# Designing a minibinder against ribosomal protein bS6

The target was the bacterial small ribosomal subunit protein bS6.

Target sequence: MPNYELVVIYDPFLQDADYAAELERLKELISRRGGEVSNVDVWGRRRLAYPISKKLEGYYVVASFSGNIPGKDLADVQRTLRLNENVLRVMLTRMPEIKKSKAKKAEKPAKVEVETRSAGDAGAAAFGSAE

Starting binder sequence: SLFRLVKISKEKAKEFYRIFKERGVRYALYFGFFGLLPFGEEDEVVTLEELKEAIRAFVEEMRKEYPDLEEVEEFYRAVERSLKRLEQ

Backbone model:
């Protein structure tokens, strides 16, 4: 089953409640197109490599999902986000699939997952064959 | 290519290295990738090979721009090791 990572940079000056609403909307958008969200990693406000819309920071969110999703629907997810005025940038990346024969990883995170990532999990928020 | 390399400051180069150490090469790619994105089709799904190519080109440019900055050299070596791991 194909795996994807969707990186969204939101406006850095929204309120916490607005970010929470955007995260729910993002998950719903992916689910409506047949994606199964496995993880949403919130990086928070970060400086940008260059200004976007005259902003020097952005609020980064990385959503991991999987599904047999037609290319038209993947494009619609990206286009819908770009029409959202609270979104500065969108990038969708296709990731390698996770192999099921792998024994458990020690991670899962310590930081408890610093985001979760480290380390992945069984169907967990992990990047392909790398964590 | 879908990306245009943007020269970045020494400060940004150090920040890429820090993000790599905290979250791994994929997250460092995403931080640097948006600095490169202005020429790509926004509706395209990016492949991991395209990201690797962009990061390699970016790191090579950084090494050329800041040849004496130890963080950039450490970043280059760490990125190369991590990219090899992703290929396995």
């Amino acid at each position: 089953m194909p795996n994807y990572e969707l990186v969204v940079i939101y406006d850095p000056f929204l309120q916490d409640a607005d970010y929470a609403a955007e995260l729910e909307r993002l998950k719903e958008l992916i689910s409506r197109r047949g994606g199964e969200v496995s993880n949403v990693d919130v990086w928070g406000r970060r400086r940008l490599a260059y200004p976007i819309s005259k902003k020097l920071e952005g609020y980064y969110v990385v959503a991991s999902f999987s599904g047999n999703i037609p290319g038209k629907d993947l494009a619609d997810v990206q286009r819908t986000l770009r029409l959202n005025e609270n979104v500065l940038r969108v990038m969708l990346t296709r990731m390698p699939e996770i192999k099921k024969s792998k024994a458990k990883k020690a991670e899962k995170p310590a930081k408890v997952e610093v985001e979760t990532r480290s380390a992945g999990d069984a169907g967990a928020a992990a990047f392909g064959s790398a964590e | 290519s879908l990306f245009r390399l943007v020269k970045i400051s020494k400060e940004k180069a150090k920040e890429f290295y820090r993000i790599f150490k905290e979250r791994g090469v994929r997250y460092a790619l995403y931080f640097g990738f948006f600095g490169l994105l202005p020429f790509g089709e926004e509706d395209e799904v990016v492949t991991l090979e395209e990201l690797k190519e962009a990061i390699r080109a970016f790191v090579e440019e950084m090494r050329k721009e800041y040849p004496d900055l130890e963080e950039v050299e450490e970043f280059y070596r760490a990125v190369e090791r991590s990219l090899k791991r992703l290929e396995q």

All structures and outcomes here were predicted by computation, and none was measured in an experiment.

## Design 1: F33Y, E42W and E44V

The first parent, or best design so far, was the starting binder, which had no reliable pose from which to read contacts. F33Y added a hydroxyl in its helix 2, while E42W and E44V replaced two loop acids with hydrophobic residues. We would expect this variant to bind more weakly than the parent. Its placement was also uncertain, leaving the loss unexplained.

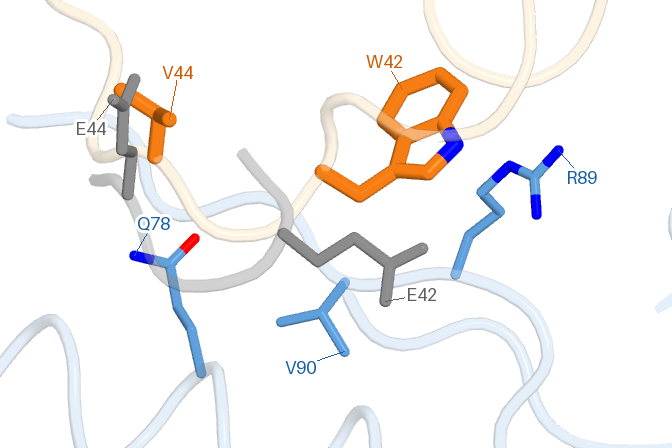
E42W and E44V near target Q78, R89 and V90, with the old binder overlaid on the new pose, old side chains gray, new ones orange and target residues blue. These views use one predicted model apiece and draw its polar contacts as dashes; the text counts only contacts that most of the models share.

## Design 2: Y30R, F31D and V46D

Y30R and F31D put charges in place of two helix 2 aromatics, and V46D put another in the loop. The old residues' partners were unknown. Together the swaps weakened predicted binding. No dependable pose emerged, though the loss of nonpolar surface may have mattered.

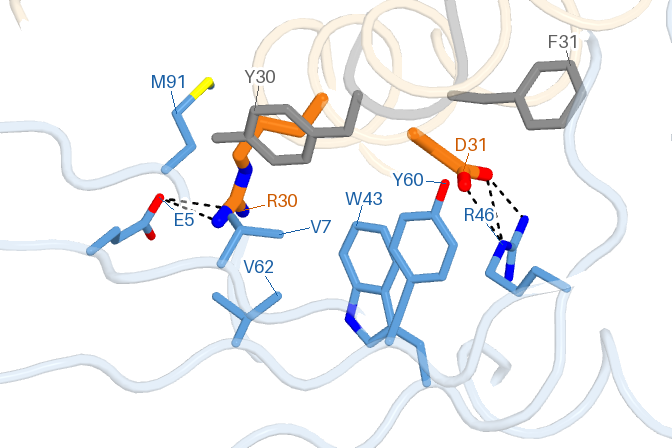
Y30R and F31D near target E5, V7, W43, R46 and Y60.

## Design 3: Y27D, D43E and V45K

Y27D replaced a helix 2 ring with an acid, D43E lengthened a loop acid, and V45K added a positive charge nearby. None had established contacts in the parent. The combination lowered predicted affinity. The binder remained unplaced, so no swap could be singled out.

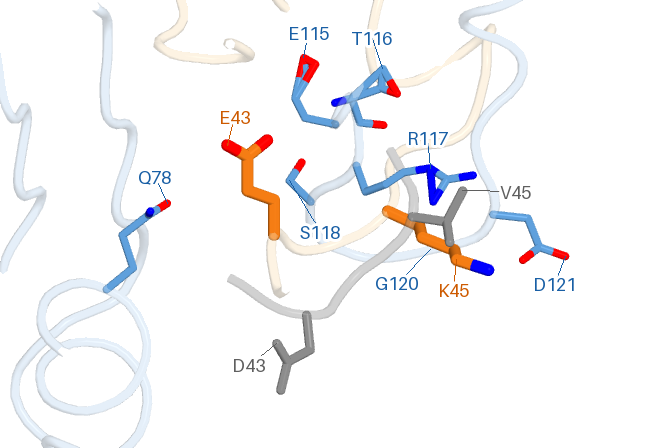
V45K and D43E, with the old binder overlaid, near target Q78, E115 and R117.

## Design 4: E22H, G35W and V45D

E22H removed an acid from helix 1, G35W added bulk to helix 2, and V45D charged the loop, all at positions with unknown partners. As a result, predicted affinity was lost. Both designs with a charge at binder position 45 had now fared worse, but accompanying swaps and uncertain poses obscured the cause.

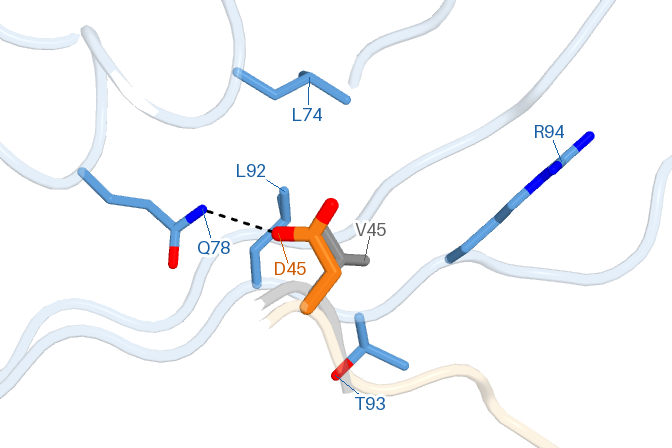
V45D near target L74, Q78, L92 and R94.

## Design 5: R26Y and L51I

R26Y exchanged a helix 2 arginine for an aromatic residue, and L51I moved a side-chain branch in helix 3. Neither old residue could be placed on the target. In the model, the pair disfavored binding, and there was no trustworthy structure to show why.

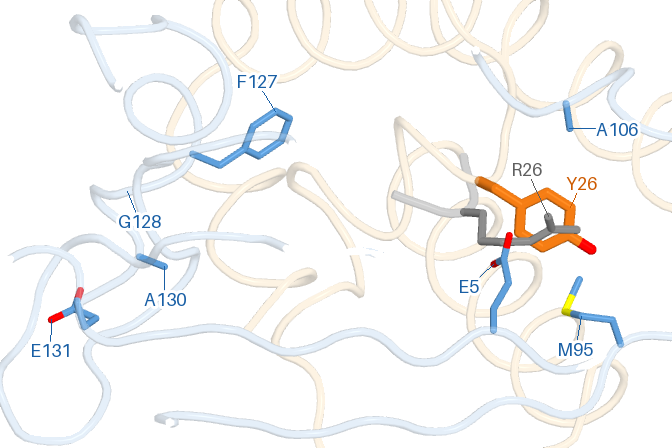
R26Y near target E5, M95 and A106.

## Design 6: R26F

R26F alone replaced the same arginine, its partners still unknown, with a nonpolar ring. The predicted effect on binding was negative. Although the pose stayed unresolved, the single swap suggested that arginine suited this position better than phenylalanine in the starting binder.

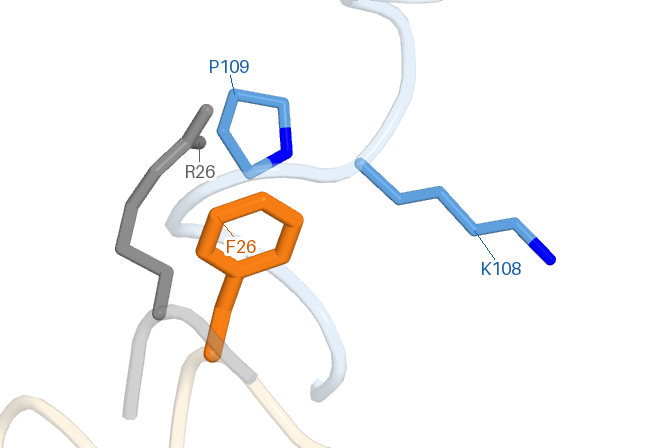
R26F, with the old binder overlaid, near target K108 and P109.

## Design 7: F34L, E42V and L86M

F34L in helix 2, E42V in the loop and L86M in helix 4 changed three residues with no defined contacts. We would expect binding on par with the parent's, so the swaps were not kept.

A credible pose did appear. Binder L34 lay against target V7, I9, Y60 and M91 and made a backbone hydrogen bond to Y50. Binder V42 bonded through its backbone to target R82, while M86 had no stable partner. These contacts did not explain the unchanged outcome.

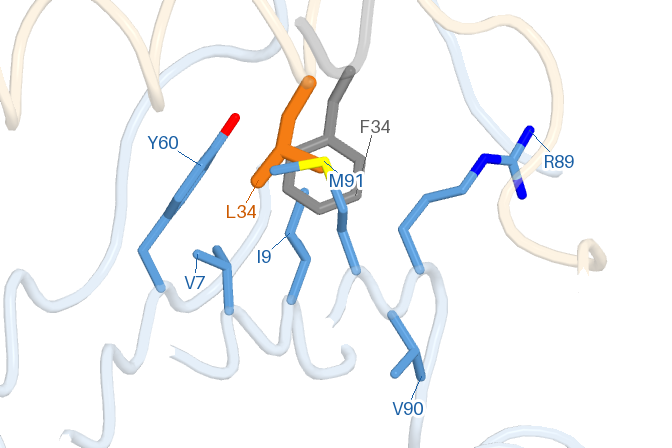
F34L near target V7, I9, Y60 and M91.

## Design 8: R26F, Y27D and E42G

R26F and Y27D in helix 2 were combined with E42G, which made the loop more flexible. The parent offered no reliable contacts for these positions. The swaps left predicted binding about unchanged and were dropped. The cost of R26F alone had apparently been offset, but an uncertain pose could not show how.

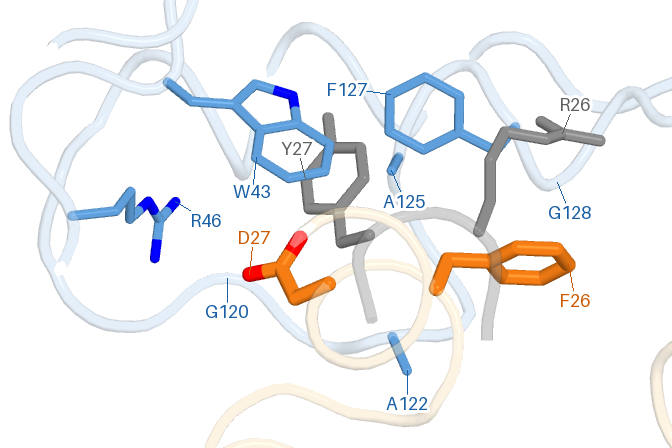
Y27D and R26F, with the old binder overlaid, near target W43, R46 and F127.

## Design 9: K12Y, V46T and L51A

K12Y put a ring on helix 1, V46T made the loop more polar, and L51A shortened a helix 3 side chain. What the old residues touched was unknown. The swaps lowered predicted affinity, and no reliable pose accounted for the decline.

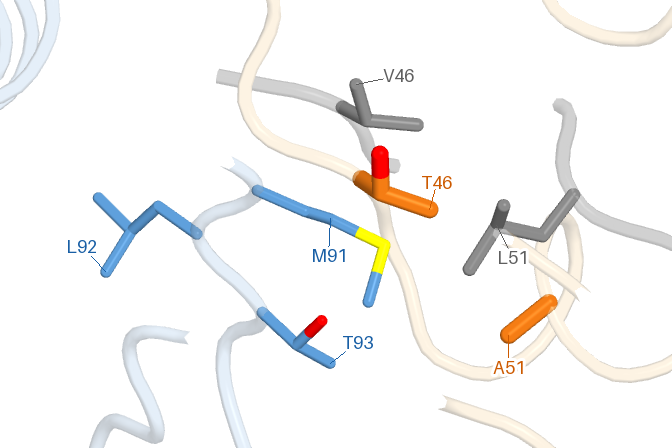
V46T and L51A near target M91, L92 and T93.

## Design 10: R23K, R26K and E42P

R23K in helix 1 and R26K in helix 2 conserved positive charge, while E42P stiffened the loop. The old residues had no assignable partners. Predicted affinity was neither gained nor lost to any clear degree, and the parent stayed.

This variant had a credible pose. Binder K26 formed a salt bridge with target E5, but binder K23 sat near the like-charged target R46, perhaps cancelling the benefit. Binder P42 hydrogen bonded through its backbone to target R82, as valine had, suggesting that this bond needed no particular side chain.

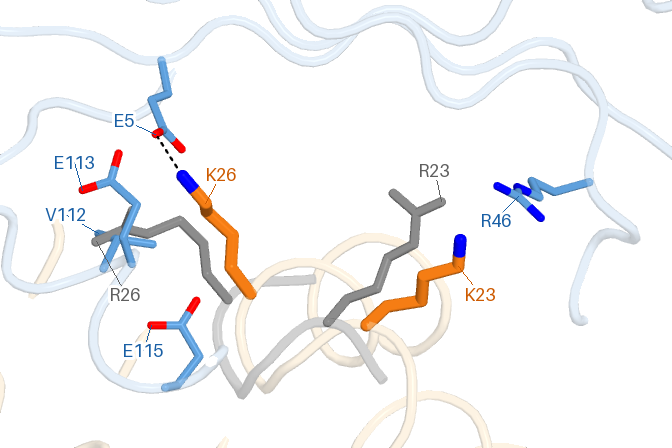
R26K and R23K, with the old binder overlaid, near target E5 and R46.

## Design 11: F34Q, V45P and E80M

F34Q made a helix 2 position polar, V45P constrained the loop, and E80M removed an acid from helix 4. None of the old residues had a known partner. Together the swaps favored predicted binding, and this design became the parent.

Binder Q34 rested against target L48 and A49 and hydrogen bonded to the backbone of A49 and Y50. Binder P45 packed against target Y4 and L92, while M80 made no lasting contact. An amide meeting exposed backbone and a ring meeting nonpolar strand residues were both plausible contributors, though neither was tested alone.

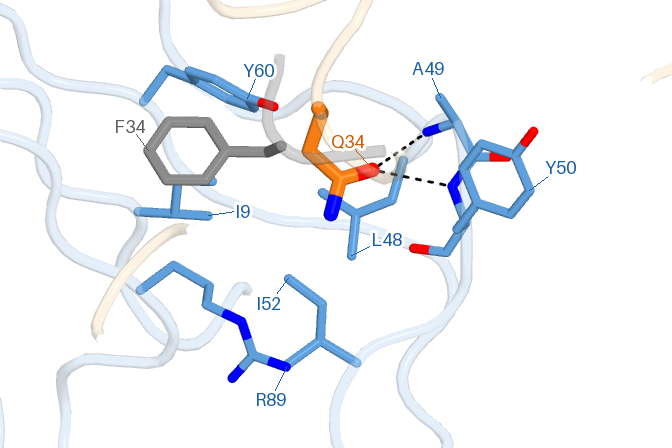
F34Q near target L48, A49, Y50 and Y60.

## Design 12: K12L, I55A and S82W

K12L in helix 1, I55A in helix 3 and S82W in helix 4 replaced residues that had no stable contact with the target. The predicted effect on binding was strongly positive, and all three were carried forward.

Binder L12 settled against target A49 and Y50, a nonpolar loop surface that probably suited leucine. Binder A55 and W82 made no steady contact. The pose shifted: binder E15 gained a salt bridge with target R46, and binder I19 packed against target W43 and R46. Meanwhile, binder Y27 and F31 lost contacts with target R46, and binder Y30 left target W43. Closer engagement of helix 1 may have outweighed those losses.

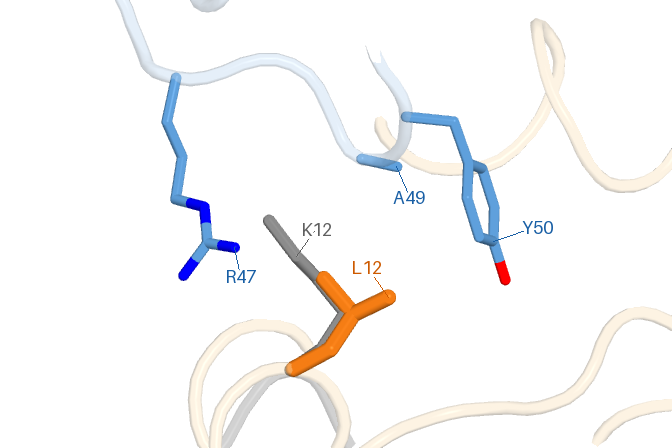
K12L, with the old binder overlaid, near target R47, A49 and Y50.

## Design 13: F16A

F16A removed a helix 1 ring that did not consistently touch the target. We would expect this variant to bind more strongly than the parent, which it replaced.

Alanine made no contact either, but the pose moved. Binder V6 and K7 gained backbone hydrogen bonds to target Y50. Binder Q34 bonded to the backbone of target A49 and lost its bond to Y50, while binder F31 lost contacts with target W43 and Y60. The benefit was probably indirect, with the smaller residue letting the binder settle differently.

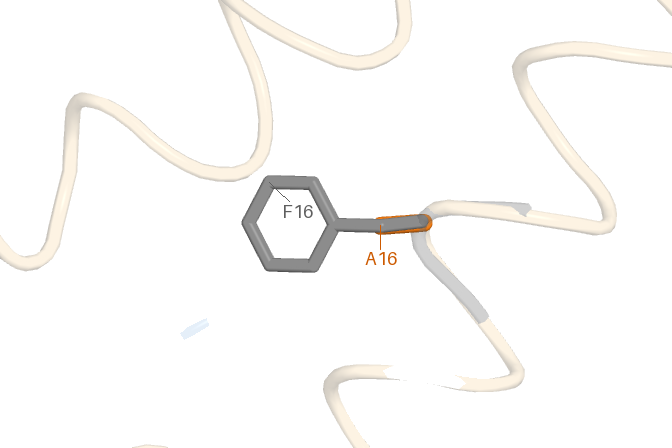
F16A, with the old binder overlaid and no target residue close enough to draw.

## Design 14: I8F, E42D and L48D

I8F enlarged a loop residue that grazed target Y50. E42D shortened one whose backbone bonded to target R82, and L48D charged a helix 3 residue that brushed target R94 and P96. The swaps greatly weakened predicted binding.

Binder F8 had no steady partner, D42 kept its backbone bond, and D48 lay against target P96. In a shifted pose, binder V6, K7 and L12 all lost their hold on target Y50, although binder R26 and Y30 reached target M95 and T93, respectively. Losing the Y50 contacts and setting an acid against proline were both likely costs.

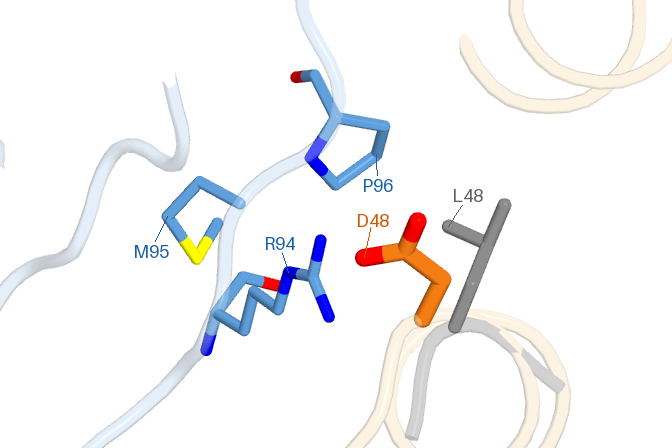
L48D, with the old binder overlaid, near target R94, M95 and P96.

## Design 15: Y27M, Q34F and P38E

Y27M replaced a helix 2 tyrosine that hydrogen bonded to target D41 and packed against D41, W43 and V62. Q34F removed an amide that touched target I9 and A49 and bonded to Y60 and the A49 backbone. P38E changed a loop residue with no stable partner. The combination sharply lowered predicted affinity.

Binder M27 kept the packing without the hydrogen bond, F34 lay against target V7, I9 and R89 through M91, and E38 stayed unengaged. As the pose shifted, binder V6, F39 and G40 lost backbone bonds to target Y50, R89 and R82, respectively. Added nonpolar packing apparently could not replace the lost polar contacts.

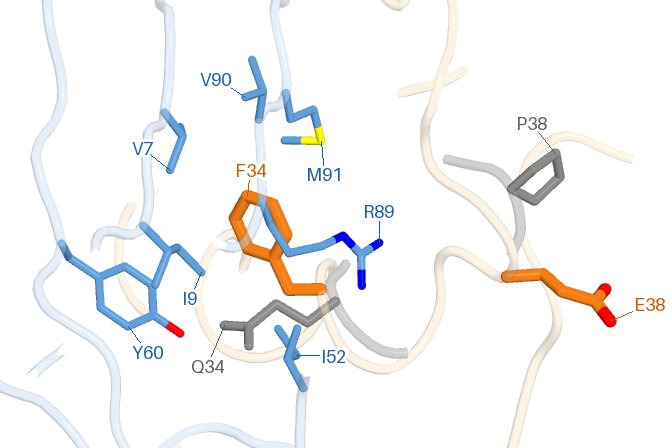
Q34F and P38E near target V7, I9, Y60 and M91.

## Design 16: E41M, P45S and R56K

In the loop, E41M replaced an acid that lightly touched target R82 and R89, and P45S replaced the proline packed against target Y4, L74 and L92. R56K changed a helix 3 residue with no steady contact. As a result, much predicted affinity was lost.

Binder S45 retained only target L92, and M41 and K56 had no stable partners. The pose shifted, and although binder Q34 gained contacts, binder V6 and F39 lost their backbone bonds to the target. Serine may have been too small and flexible for this patch, though the missing acid could also have mattered.

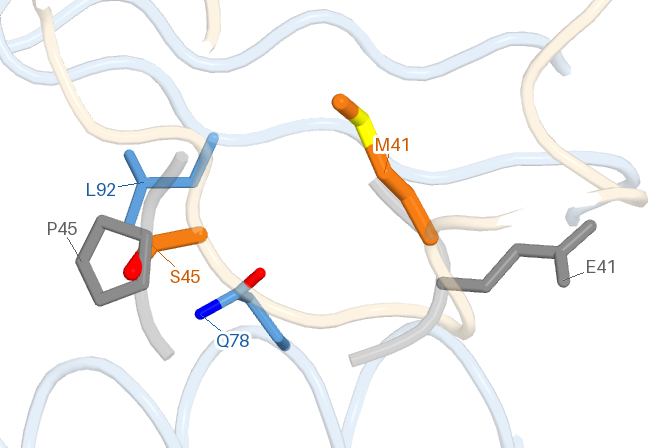
P45S and E41M, with the old binder overlaid, near target Q78 and L92.

## Design 17: Y27L

Y27L alone replaced the helix 2 tyrosine that bonded to target D41 and lay against D41, W43 and V62. In the model, this swap disfavored binding.

Leucine still touched target W43 and V62 but lost D41 entirely, and binder V6 lost its bond to target Y50. As with methionine, nonpolar packing survived while the hydrogen bond did not, suggesting that this site rewarded tyrosine's ring and hydroxyl together.

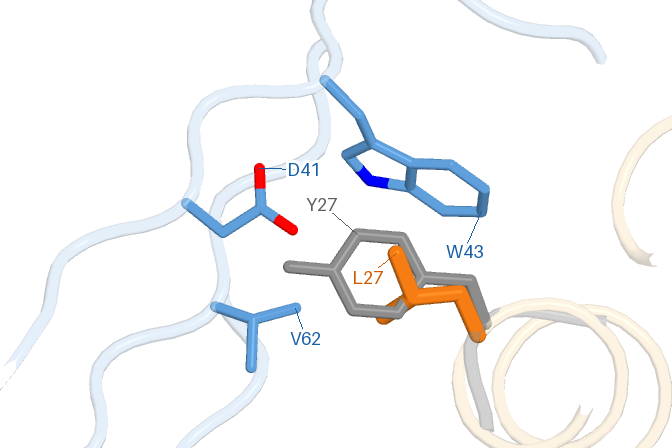
Y27L, with the old binder overlaid, near target D41, W43 and V62.

## Design 18: R4Y and G40F

R4Y changed a loop residue with no lasting contact, and G40F enlarged a loop glycine whose backbone bonded to target R82. The predicted effect on binding was negative.

The new tyrosine found no partner. Binder F40 kept the backbone bond and added packing against target R89, V90 and M91. However, the pose shifted, binder F39 lost its bond to target R89, and binder P45 left target Y4. The bulky ring may have displaced the surrounding loop.

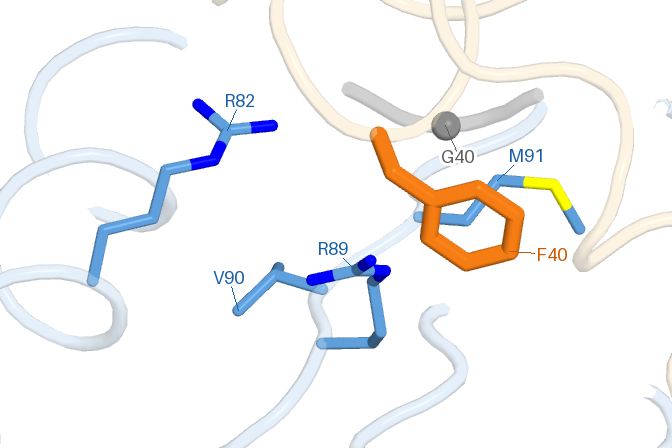
G40F near target R82, R89, V90 and M91.

## Design 19: A57V and R85V

A57V in helix 3 and R85V in helix 4 placed valines where the parent had no steady target contact. We would expect stronger binding than the parent's, and both swaps were kept.

Binder V57 remained unengaged, but V85 packed against K102, A103 and A106 on a target helix. With a shift in pose, binder F20 and K21 reached target P109, and binder V25 formed a backbone-to-backbone hydrogen bond with target E107. Valine plausibly suited the alanines and avoided repulsion from the lysine, although A57V may have contributed indirectly.

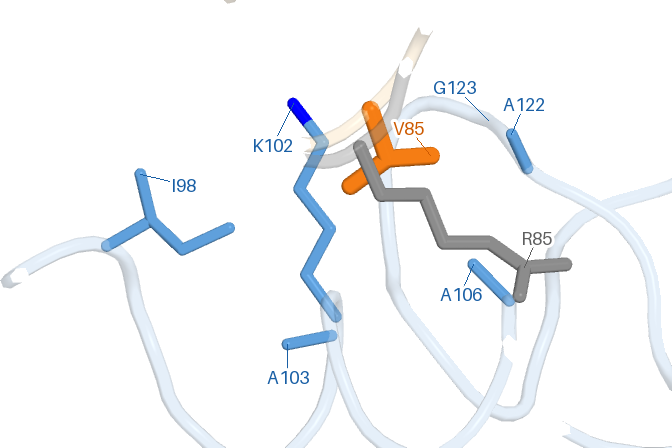
R85V, with the old binder overlaid, near target K102, A103 and A106.

## The final design

Design 19 was the best overall, with a confidently modelled interface and far stronger predicted binding than the start. It carried K12L, F16A, F34Q, V45P, I55A, A57V, E80M, S82W and R85V.

Final binder sequence: SLFRLVKISKELAKEAYRIFKERGVRYALYFGFQGLLPFGEEDEPVTLEELKEAARVFVEEMRKEYPDLEEVEEFYRAVMRWLKVLEQ

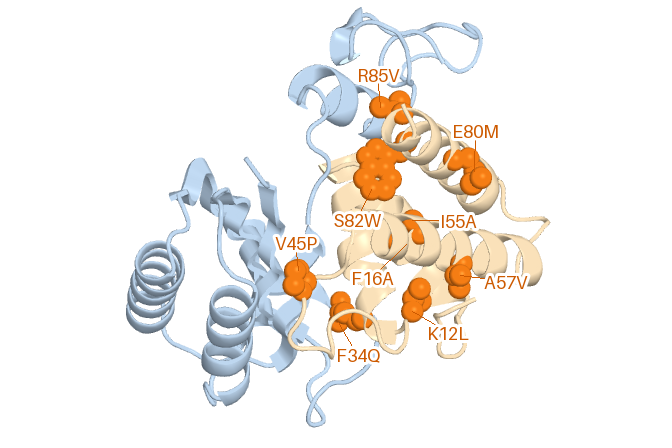
The final complex, with the target pale blue, the binder pale orange and side chains that differ from the start shown as orange spheres.

## What the target wanted from a binder

The predictions favored polar anchors within nonpolar packing. Binder Y27 supplied a hydroxyl for target D41 and a ring for W43 and V62. Binder Q34 supplied an amide for target Y60 and the A49 backbone. Modest nonpolar side chains suited three patches: binder L12 at target A49 and Y50, binder P45 at target Y4, L74 and L92, and binder V85 at target A103 and A106. Away from direct contact, alanine was preferred to phenylalanine at binder position 16.

Complementary charges completed the modelled interface. Binder E15 and E22 paired with target R46, binder R23 with target D41, binder R26 with target E5 and E107, and binder D43 with target R82. Backbone hydrogen bonds held binder V6 and K7 to target Y50, and the binder loop from F39 to V46 to target R82, R89, L92 and R94.

The predictions argued against purely nonpolar replacements for binder Y27 or Q34, an aromatic at 26, bulk at 40, serine or a charge at 45, and an acid at 48. Only F16A, R26F and Y27L were tested alone, so the other preferences remained inferences from combined swaps.